# A nanobody against an Anaerobacillus Fe-S oxidoreductase

The surface this nanobody covers is a hydrophobic loop, the strands flanking it and the edge of a neighboring strand. It belongs to an Fe-S oxidoreductase from Anaerobacillus, and the sequence shown may be just one domain of that protein.

Target: MALNLRMDHKTKTWIKKKGNYLTIKTVRVAGCCVGRPIDLLTKVGKPNELKMFHQISLDDITVYVQKGVNFKNDQITLNLFGIGLFKIITAEATSRF

Starting nanobody: QVQLQESGGGLVQPGGSLRLSCIASGRTLSTFNVGWFRQVPGKERTFVSGIEWRSGSTYYVNSVKGRFTISRDRAKNTVYLQMNSLKPEDTAVYYCAALERTTGEPYWGQGTQVTVSS

A model of the two together, with the target as the first chain:
């Protein structure tokens, strides 16, 4: 199943500047999972245990997404906010059965 | 791994002052850059001020420069935001964030409400 990553140019540029790798991890949220926003954490770099992650290539960027969660429309949207040393990538998605 | 607790928010008149605190536990902040962000309902969080924990170097957006002062207390593992000459446009929920220096991994506090109103 192909996971669709959406991100704008500034987000791509930032990831490339930091070495072309991004890891996205899920945080469990109590309660029913259908249609709820999923708490996602991002970090620059590869994960420690590659086998626990799907690997997705987008342009020159490799994104690792933690296995075990089904996303609505197979989609994760990445945005960049903040400035300078205080830039943060956010990942937004919703769960699907 | 690191937990952040903000405090010091409240209701204040225009021209007033507040001091926000961000206390970290679980880990020292030595590998982090710490920032204050703020959010108005219906809008995205925006950067306000930040400090490099290791060097003590400080950063401000233009709209708060000269009015806000960020500082750190290494012994208390705490970051402060002194907010002076407050304006109604400063009204927001203020969040502390610790960003791991090499990975950019953010840890957020729960936020503290600042309301500037007559």
């Amino acid at each position: 199943m192909a996971l669709n990553l959406r991100m704008d140019h500034k987000t791509k540029t930032w990831i490339k500047k930091k070495g072309n790798y991004l890891t996205i991890k899920t945080v469990r949220v109590a309660g029913c999972c259908v249609g709820r926003p999923i708490d996602l954490l991002t970090k620059v770099g590869k994960p420690n245990e590659l086998k626990m992650f799907h690997q997705i290539s987008l342009d020159d960027i490799t994104v690792y997404v933690q296995k075990g969660v089904n996303f609505k429309n197979d989609q994760i949207t990445l945005n960049l906010f903040g400035i300078g040393l205080f830039k943060i990538i956010t990942a937004e998605a919703t769960s699907r059965f | 791994q690191v937990q952040l607790q903000e405090s010091g928010g409240g209701l204040v008149q225009p021209g007033g002052s507040l001091r926000l605190s961000c206390i970290a536990s679980g880990r020292t902040l030595s590998t982090f850059n710490v920032g204050w962000f703020r959010q108005v309902p219906g809008k995205e969080r925006t950067f306000v001020s930040g400090i490099e924990w290791r060097s003590g170097s400080t950063y401000y957006v233009n709209s708060v420069k000269g009015r806000f002062t960020i500082s750190r207390d290494r012994a208390k593992n705490t970051v402060y935001l002194q907010m002076n000459s407050l304006k109604p446009e400063d009204t927001a929920v203020y969040y502390c964030a610790a960003l791991e220096r090499t990975t950019g991994e953010p840890y957020w506090g729960q936020g503290t409400q600042v309301t500037v109103s007559s």

All structures and binding outcomes here are predictions, with no laboratory measurement behind them. Residues are numbered sequentially along each chain, not by an antibody scheme.

At the start, the target's F86 meets the nanobody's N33, F47, Y59 and L99. Framework residues F37, R45 and W108 cover the target's F81, while CDR3 reaches its K43, V44 and I88. Each step makes substitutions in the best nanobody so far, called the reference, and is compared with it.

## The F86 loop and the adjoining strands

What happens when V34T and T103G are made together? V34, in CDR1, only grazes the target's F86, while T103, in CDR3, rests against the target's K43 and shares a backbone hydrogen bond with its V44. The pair is predicted to bind far worse, and no reliable pose emerges. Glycine may loosen CDR3, or threonine may unsettle a normally buried position, but this step cannot separate the two.

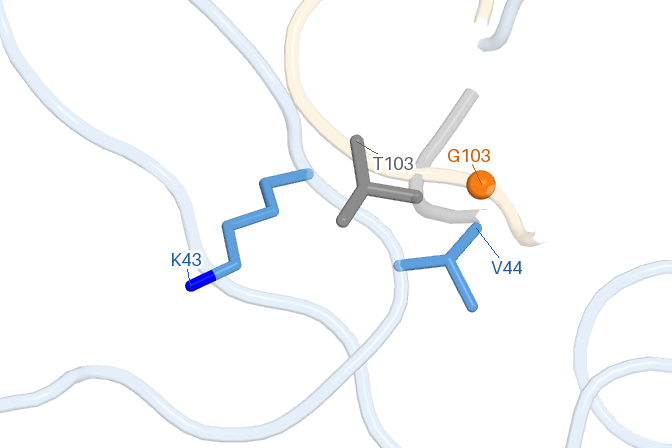
T103G near the target's K43 and V44, with the old side chain gray, the new one orange and target residues blue. Dashes in these pictures mark polar contacts in a single prediction; some don't hold up in repeat predictions, and the text doesn't count them.

Can G35H put a ring where CDR1's glycine just brushes the target's F86? This variant is expected to be a much weaker binder. Its placement is uncertain, but a bulky, polar imidazole plausibly fits poorly beside the phenyl ring.

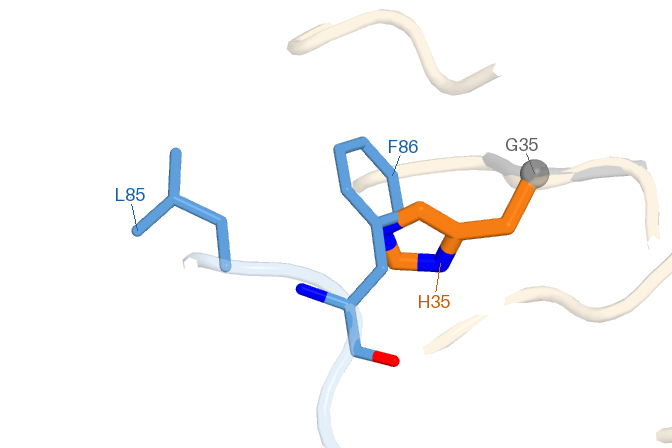
G35H laid onto the reference pose, beside the target's L85 and F86.

Does I51T matter, given that this CDR2 isoleucine hardly reaches the target's F86? Predicted binding stays about the same. Threonine keeps the same faint contact, suggesting that the interface depends little on this side chain.

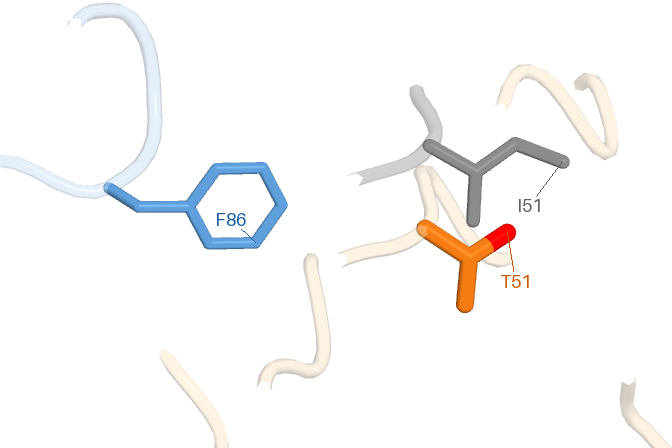
I51T with the target's F86.

How about L99D, which replaces a CDR3 leucine lying against the target's F86 and I88? The substitution is predicted to weaken binding, and the complex has no dependable pose. Aspartate is shorter and charged, so it probably gives up hydrophobic contact while being costly to bury.

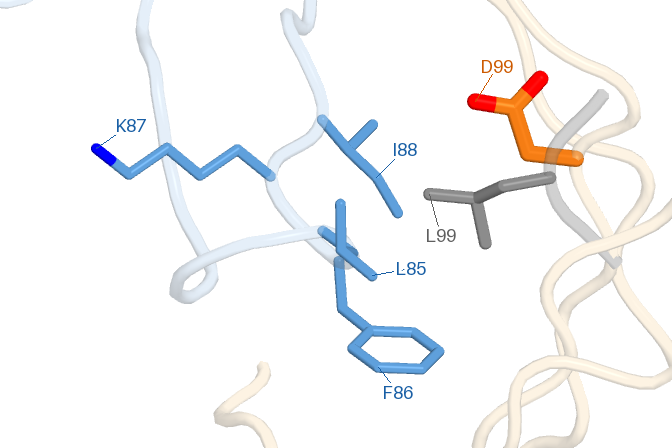
L99D laid onto the reference pose, near the target's F86 and I88.

Would G35N, a modest amide, suit the glycine's spot at the edge of the target's F86? It is predicted to bind worse, though the drop is smaller than with histidine. No pose is trustworthy, but the amide may lack hydrogen-bond partners in these oily surroundings.

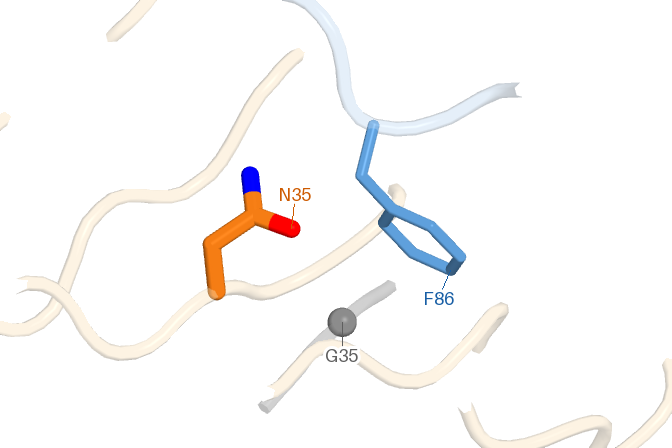
G35N with the target's F86.

And G35W, which offers that same lightly touched target phenylalanine a large aromatic partner? Tryptophan is predicted to weaken binding sharply. Without a settled pose the cause is an inference, but the indole is probably too big for the space.

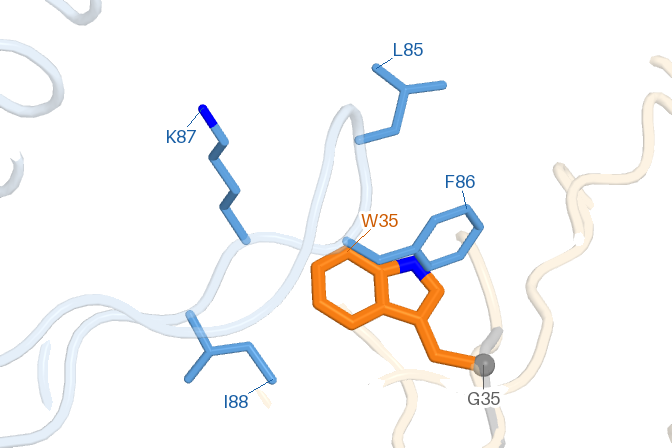
G35W laid onto the reference pose, near the target's L85, F86, K87 and I88.

What does I51V do, trimming one carbon from a residue that only skims the target's F86? Binding is expected to be essentially unchanged. Valine skims it too, and like threonine it keeps isoleucine's branch next to the backbone, which may be all this position needs.

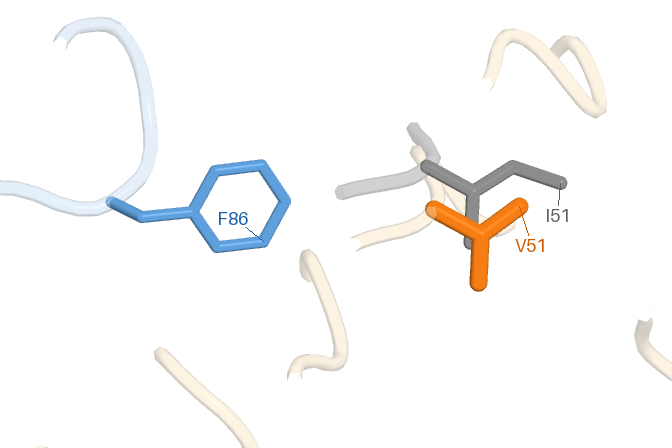
I51V with the target's F86.

Is there room for I51W and L99W together? I51 is marginal to the target's F86, whereas L99 presses on both F86 and I88. The double variant is expected to be a far weaker binder, with no convincing pose. Either indole could cause crowding, within the nanobody or against the target.

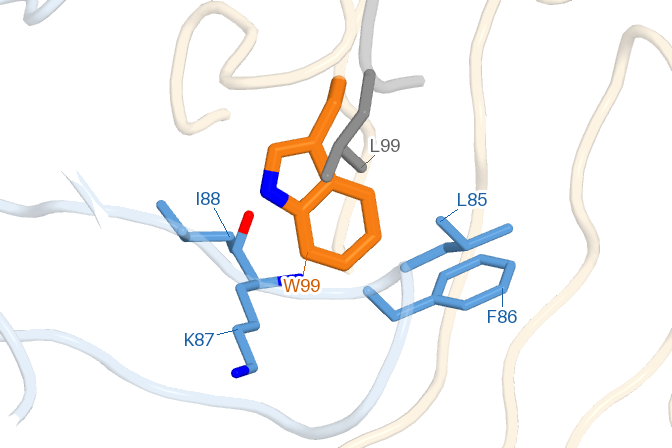
L99W near the target's L85, F86, K87 and I88.

Suppose two CDR2 residues become leucine, through I51L and Y59L? I51 scarcely meets the target, but Y59 lies across its L85 and F86. This combination is predicted to bind worse, and its position on the target is unresolved. Losing tyrosine's broad face is a plausible cause, although I51L is not tested alone and may contribute.

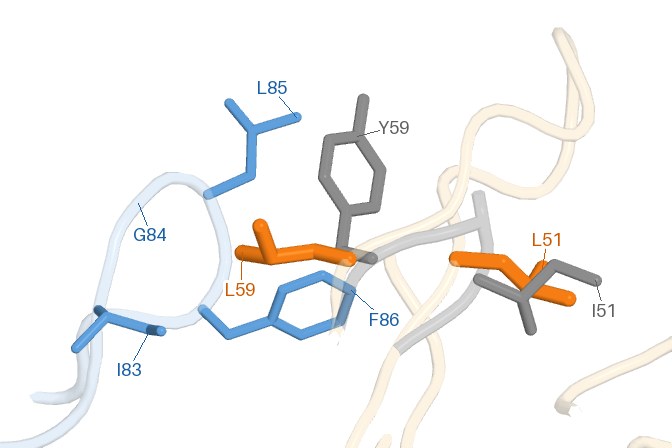
Y59L and I51L beside the target's loop from I83 to F86.

Could G50I add a hydrophobic side chain where this CDR2 glycine makes only glancing contact with the target's F86? The prediction is for much weaker binding, with no reliable pose. The absence of a side chain here may be what leaves room for the target's ring.

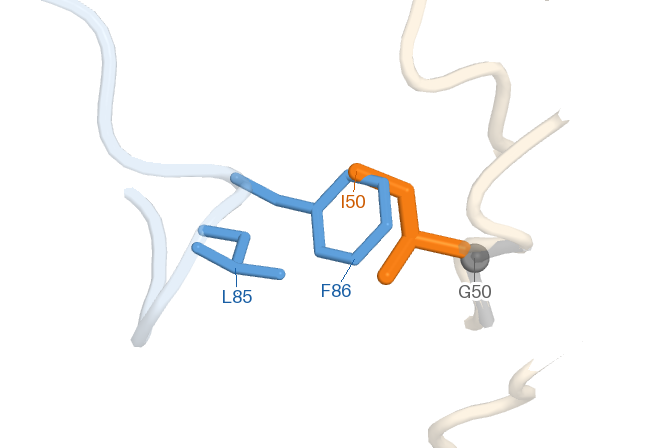
G50I laid onto the reference pose, beside the target's L85 and F86.

What of V34M, which lengthens a valine at the fringe of the target's F86? The methionine variant is expected to be a weaker binder and cannot be placed with confidence. This position usually points into a nanobody's core, so a change of shape might disturb CDR1 indirectly.

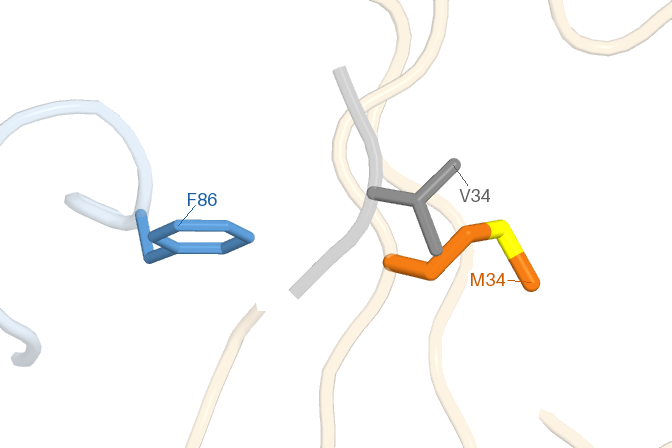
V34M with the target's F86.

How does CDR2 respond to G50R with E52M? G50 sits just within reach of the target's F86, and E52 leans on its L85. Together they are predicted to weaken binding greatly, leaving no clear pose. Arginine could crowd position 50, as isoleucine seems to, but the effect of methionine remains unknown.

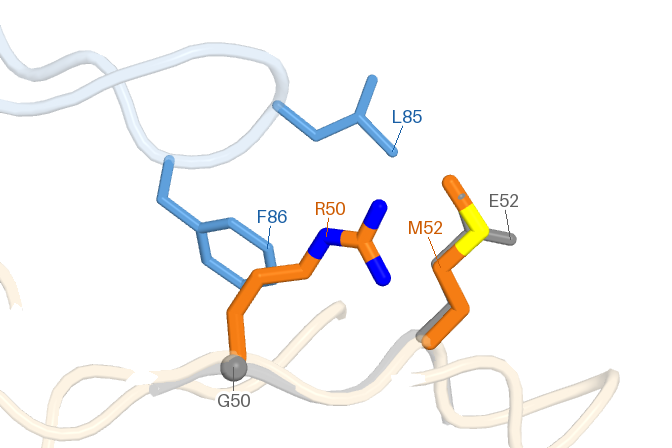
E52M and G50R laid onto the reference pose, near the target's L85 and F86.

Does T103S make a difference, removing a methyl group from the residue that contacts the target's K43 and hydrogen-bonds to its V44? The variant is predicted to bind about as well as the reference. Serine retains both interactions, so the methyl appears dispensable, as fits a hydrogen bond made between backbones.

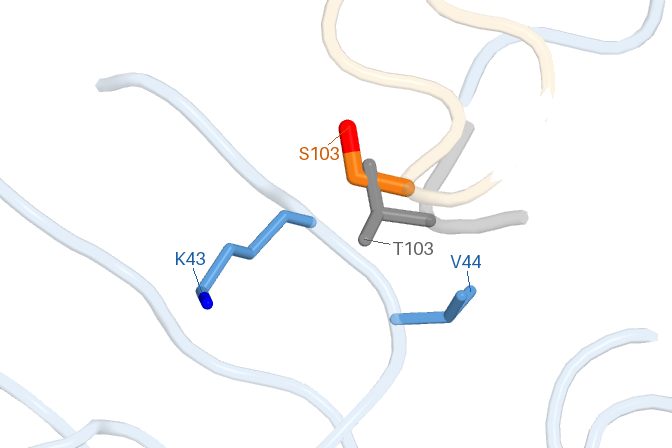
T103S beside the target's K43 and V44.

What if G50L accompanies T103H, enlarging both the glycine bordering the target's F86 and the threonine beside its K43 and V44? Predicted binding is far worse, and no credible pose is found. Crowding at position 50 could be enough to explain this, so the step says little about histidine at 103.

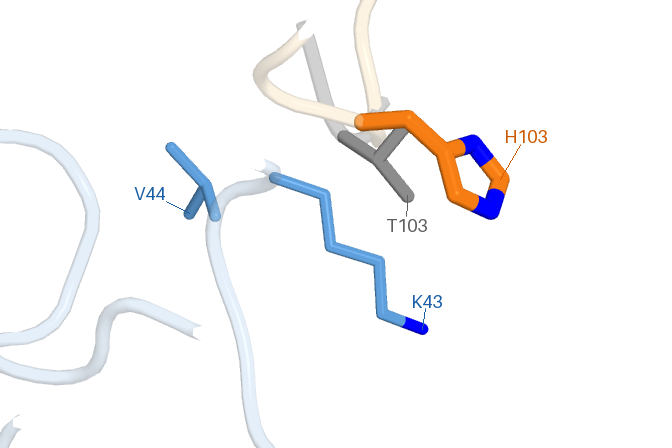
T103H laid onto the reference pose, beside the target's K43 and V44.

Might the compact ring of G50P fit where glycine so lightly meets the target's F86? Proline is expected to make a much weaker binder, again without a dependable pose. It takes up space and also removes a backbone NH, which may distort the strand. The starting design is still the reference.

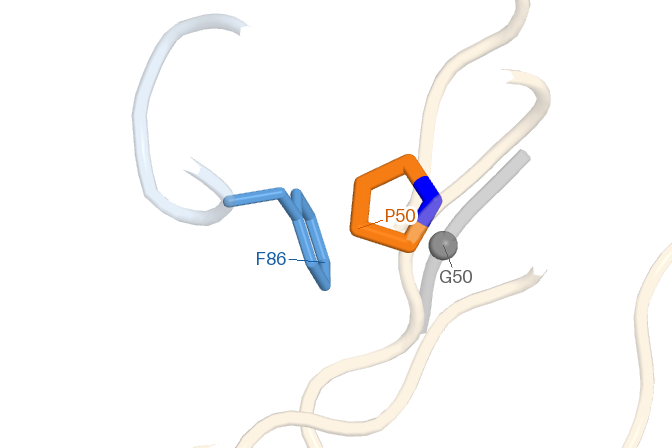
G50P laid onto the reference pose, with the target's F86.

## CDR3 and the target's lysine-bearing surface

What follows from E100D and E105Y, both in CDR3? E100 has no lasting contact with the target, and E105 only brushes its K25, T42 and K43. The pair is predicted to strengthen binding, and it becomes the reference.

Y105 now packs against the target's K25, L41, T42 and K43, while D100 stays out of contact. A ring can lie along leucine and the hydrocarbon stems of lysines, making tyrosine the likelier contributor, though neither substitution is isolated. Elsewhere, the nanobody's F37 reaches the target's G82, and its E44 forms a salt bridge with the target's K10. T103 trades its backbone hydrogen bond with V44 for one to K43, and L99 loses contact with the target's F86 and I88.

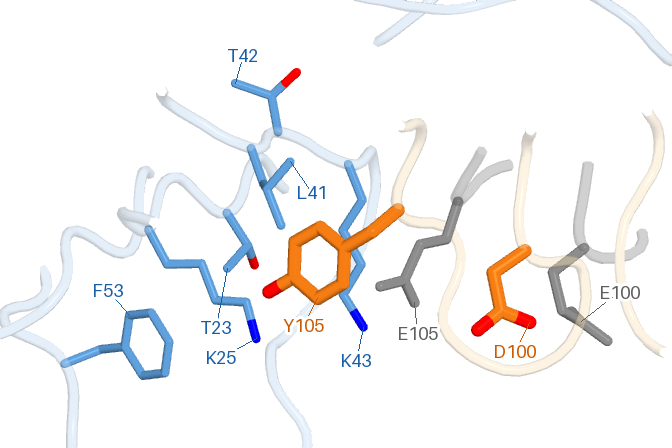
E105Y and E100D, with target residues including K25, L41, T42 and K43.

Can the neighboring position take a ring too, through G104Y, where glycine makes only slight contact with the target's T42 and K43? This design is expected to be a far stronger binder and takes over as the reference.

Y104 packs on the target's helical residues W14 and K18 and on its L85, and it hydrogen-bonds to K18. Tyrosine probably suits the site because it offers both a flat nonpolar face and a polar tip. L99 regains the target's F86 and I88, and T103 packs on its K43. The new G82 contact and K10 salt bridge disappear, as does R45's contact with the target's F81.

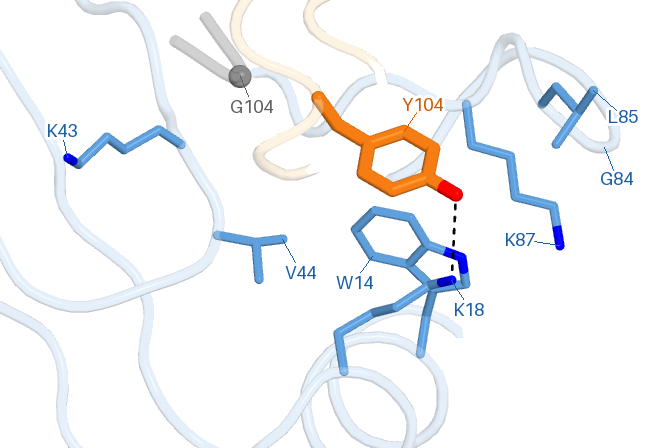
G104Y among target residues including W14, K18, K43 and L85.

## Around F86 and L41

How do G35V and W53F fare on this background? G35 still only grazes the target's F86, and W53, in CDR2, has no steady target contact. The combination is predicted to bind better, and both substitutions are carried forward.

V35 packs on the target's F86, whereas the nanobody's F53 makes no persistent contact. F37 recovers the target's G82, and Y104 lets go of its L85. Small, nonpolar valine may fill a gap that histidine, asparagine and tryptophan suit poorly. However, those were tried before CDR3 changed, and W53F could be helping indirectly.

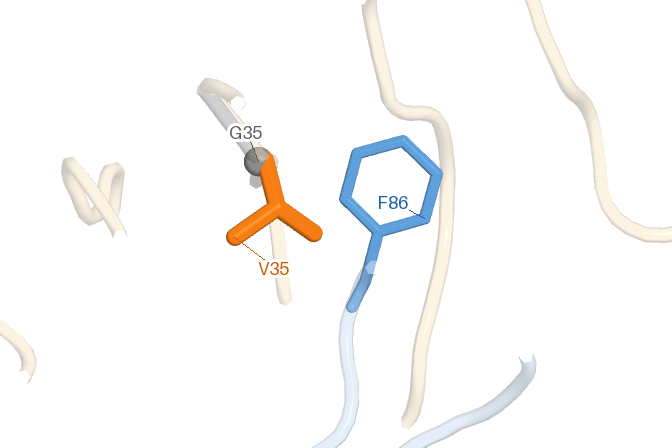
G35V with the target's F86.

Will V34L and Y105W, two enlargements, fit? V34 remains peripheral to the target's F86, and Y105 rests on its K25, L41 and K43. The pair is predicted to weaken binding greatly, so the reference stands.

L34 is just as peripheral as valine. W105 keeps those three target partners and adds T23 and T42, but Y59 loses the target's L85 and T103 stops packing on its K43. The contacts alone do not explain so large a drop. The indole may displace its neighbors, or leucine may disturb the core, as suspected for methionine.

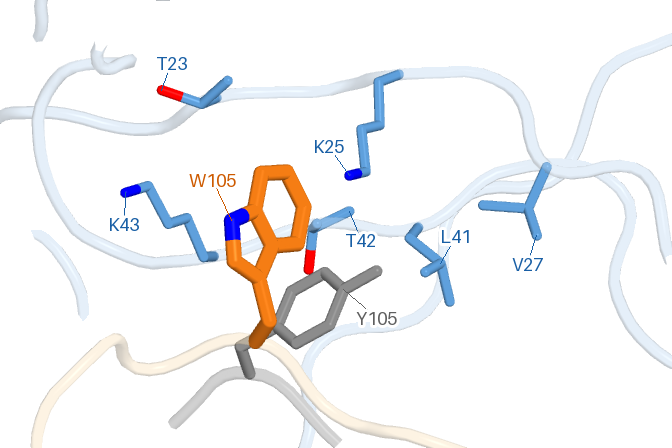
Y105W near the target's T23, K25, V27, L41, T42 and K43.

## What this surface asks of a binder

The best design overall carries G35V, W53F, E100D, G104Y and E105Y. It is expected to be a far stronger binder than the start, and its modelled interface is confident. That model includes R45 against the target's F81 and T103's backbone bond to the target's V44, so their earlier losses are not lasting.

Best nanobody: QVQLQESGGGLVQPGGSLRLSCIASGRTLSTFNVVWFRQVPGKERTFVSGIEFRSGSTYYVNSVKGRFTISRDRAKNTVYLQMNSLKPEDTAVYYCAALDRTTYYPYWGQGTQVTVSS

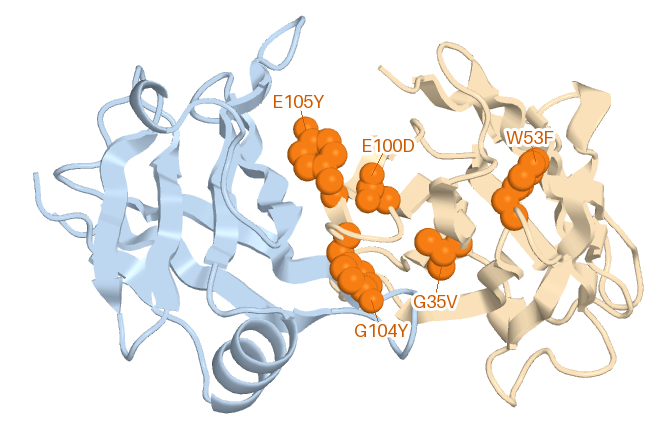
The whole final complex, with the target pale blue, the nanobody pale orange and the side chains that differ from the start as orange spheres.

The predictions favor a close, largely hydrophobic fit around the target's F86, formed by the nanobody's N33, V35, F47, Y59 and L99. They favor keeping glycine at 50 and a medium-sized nonpolar residue at 99, with valine the best-supported side chain at 35. The nanobody's F37, P106 and W108 cover the target's I88, with F37 also on F81, though none of these is varied.

In CDR3, the clearest predicted gain comes from tyrosine at 104, facing the target's W14 and K18. Tyrosine at 105, over its K25, L41 and K43, has less direct support. Threonine or serine serves at 103, and isoleucine, valine or threonine at 51.

The predictions argue against bulky or polar residues at 35, aspartate at 99 and every replacement tried at 50. They also favor leaving V34 alone, although only methionine is tested there by itself.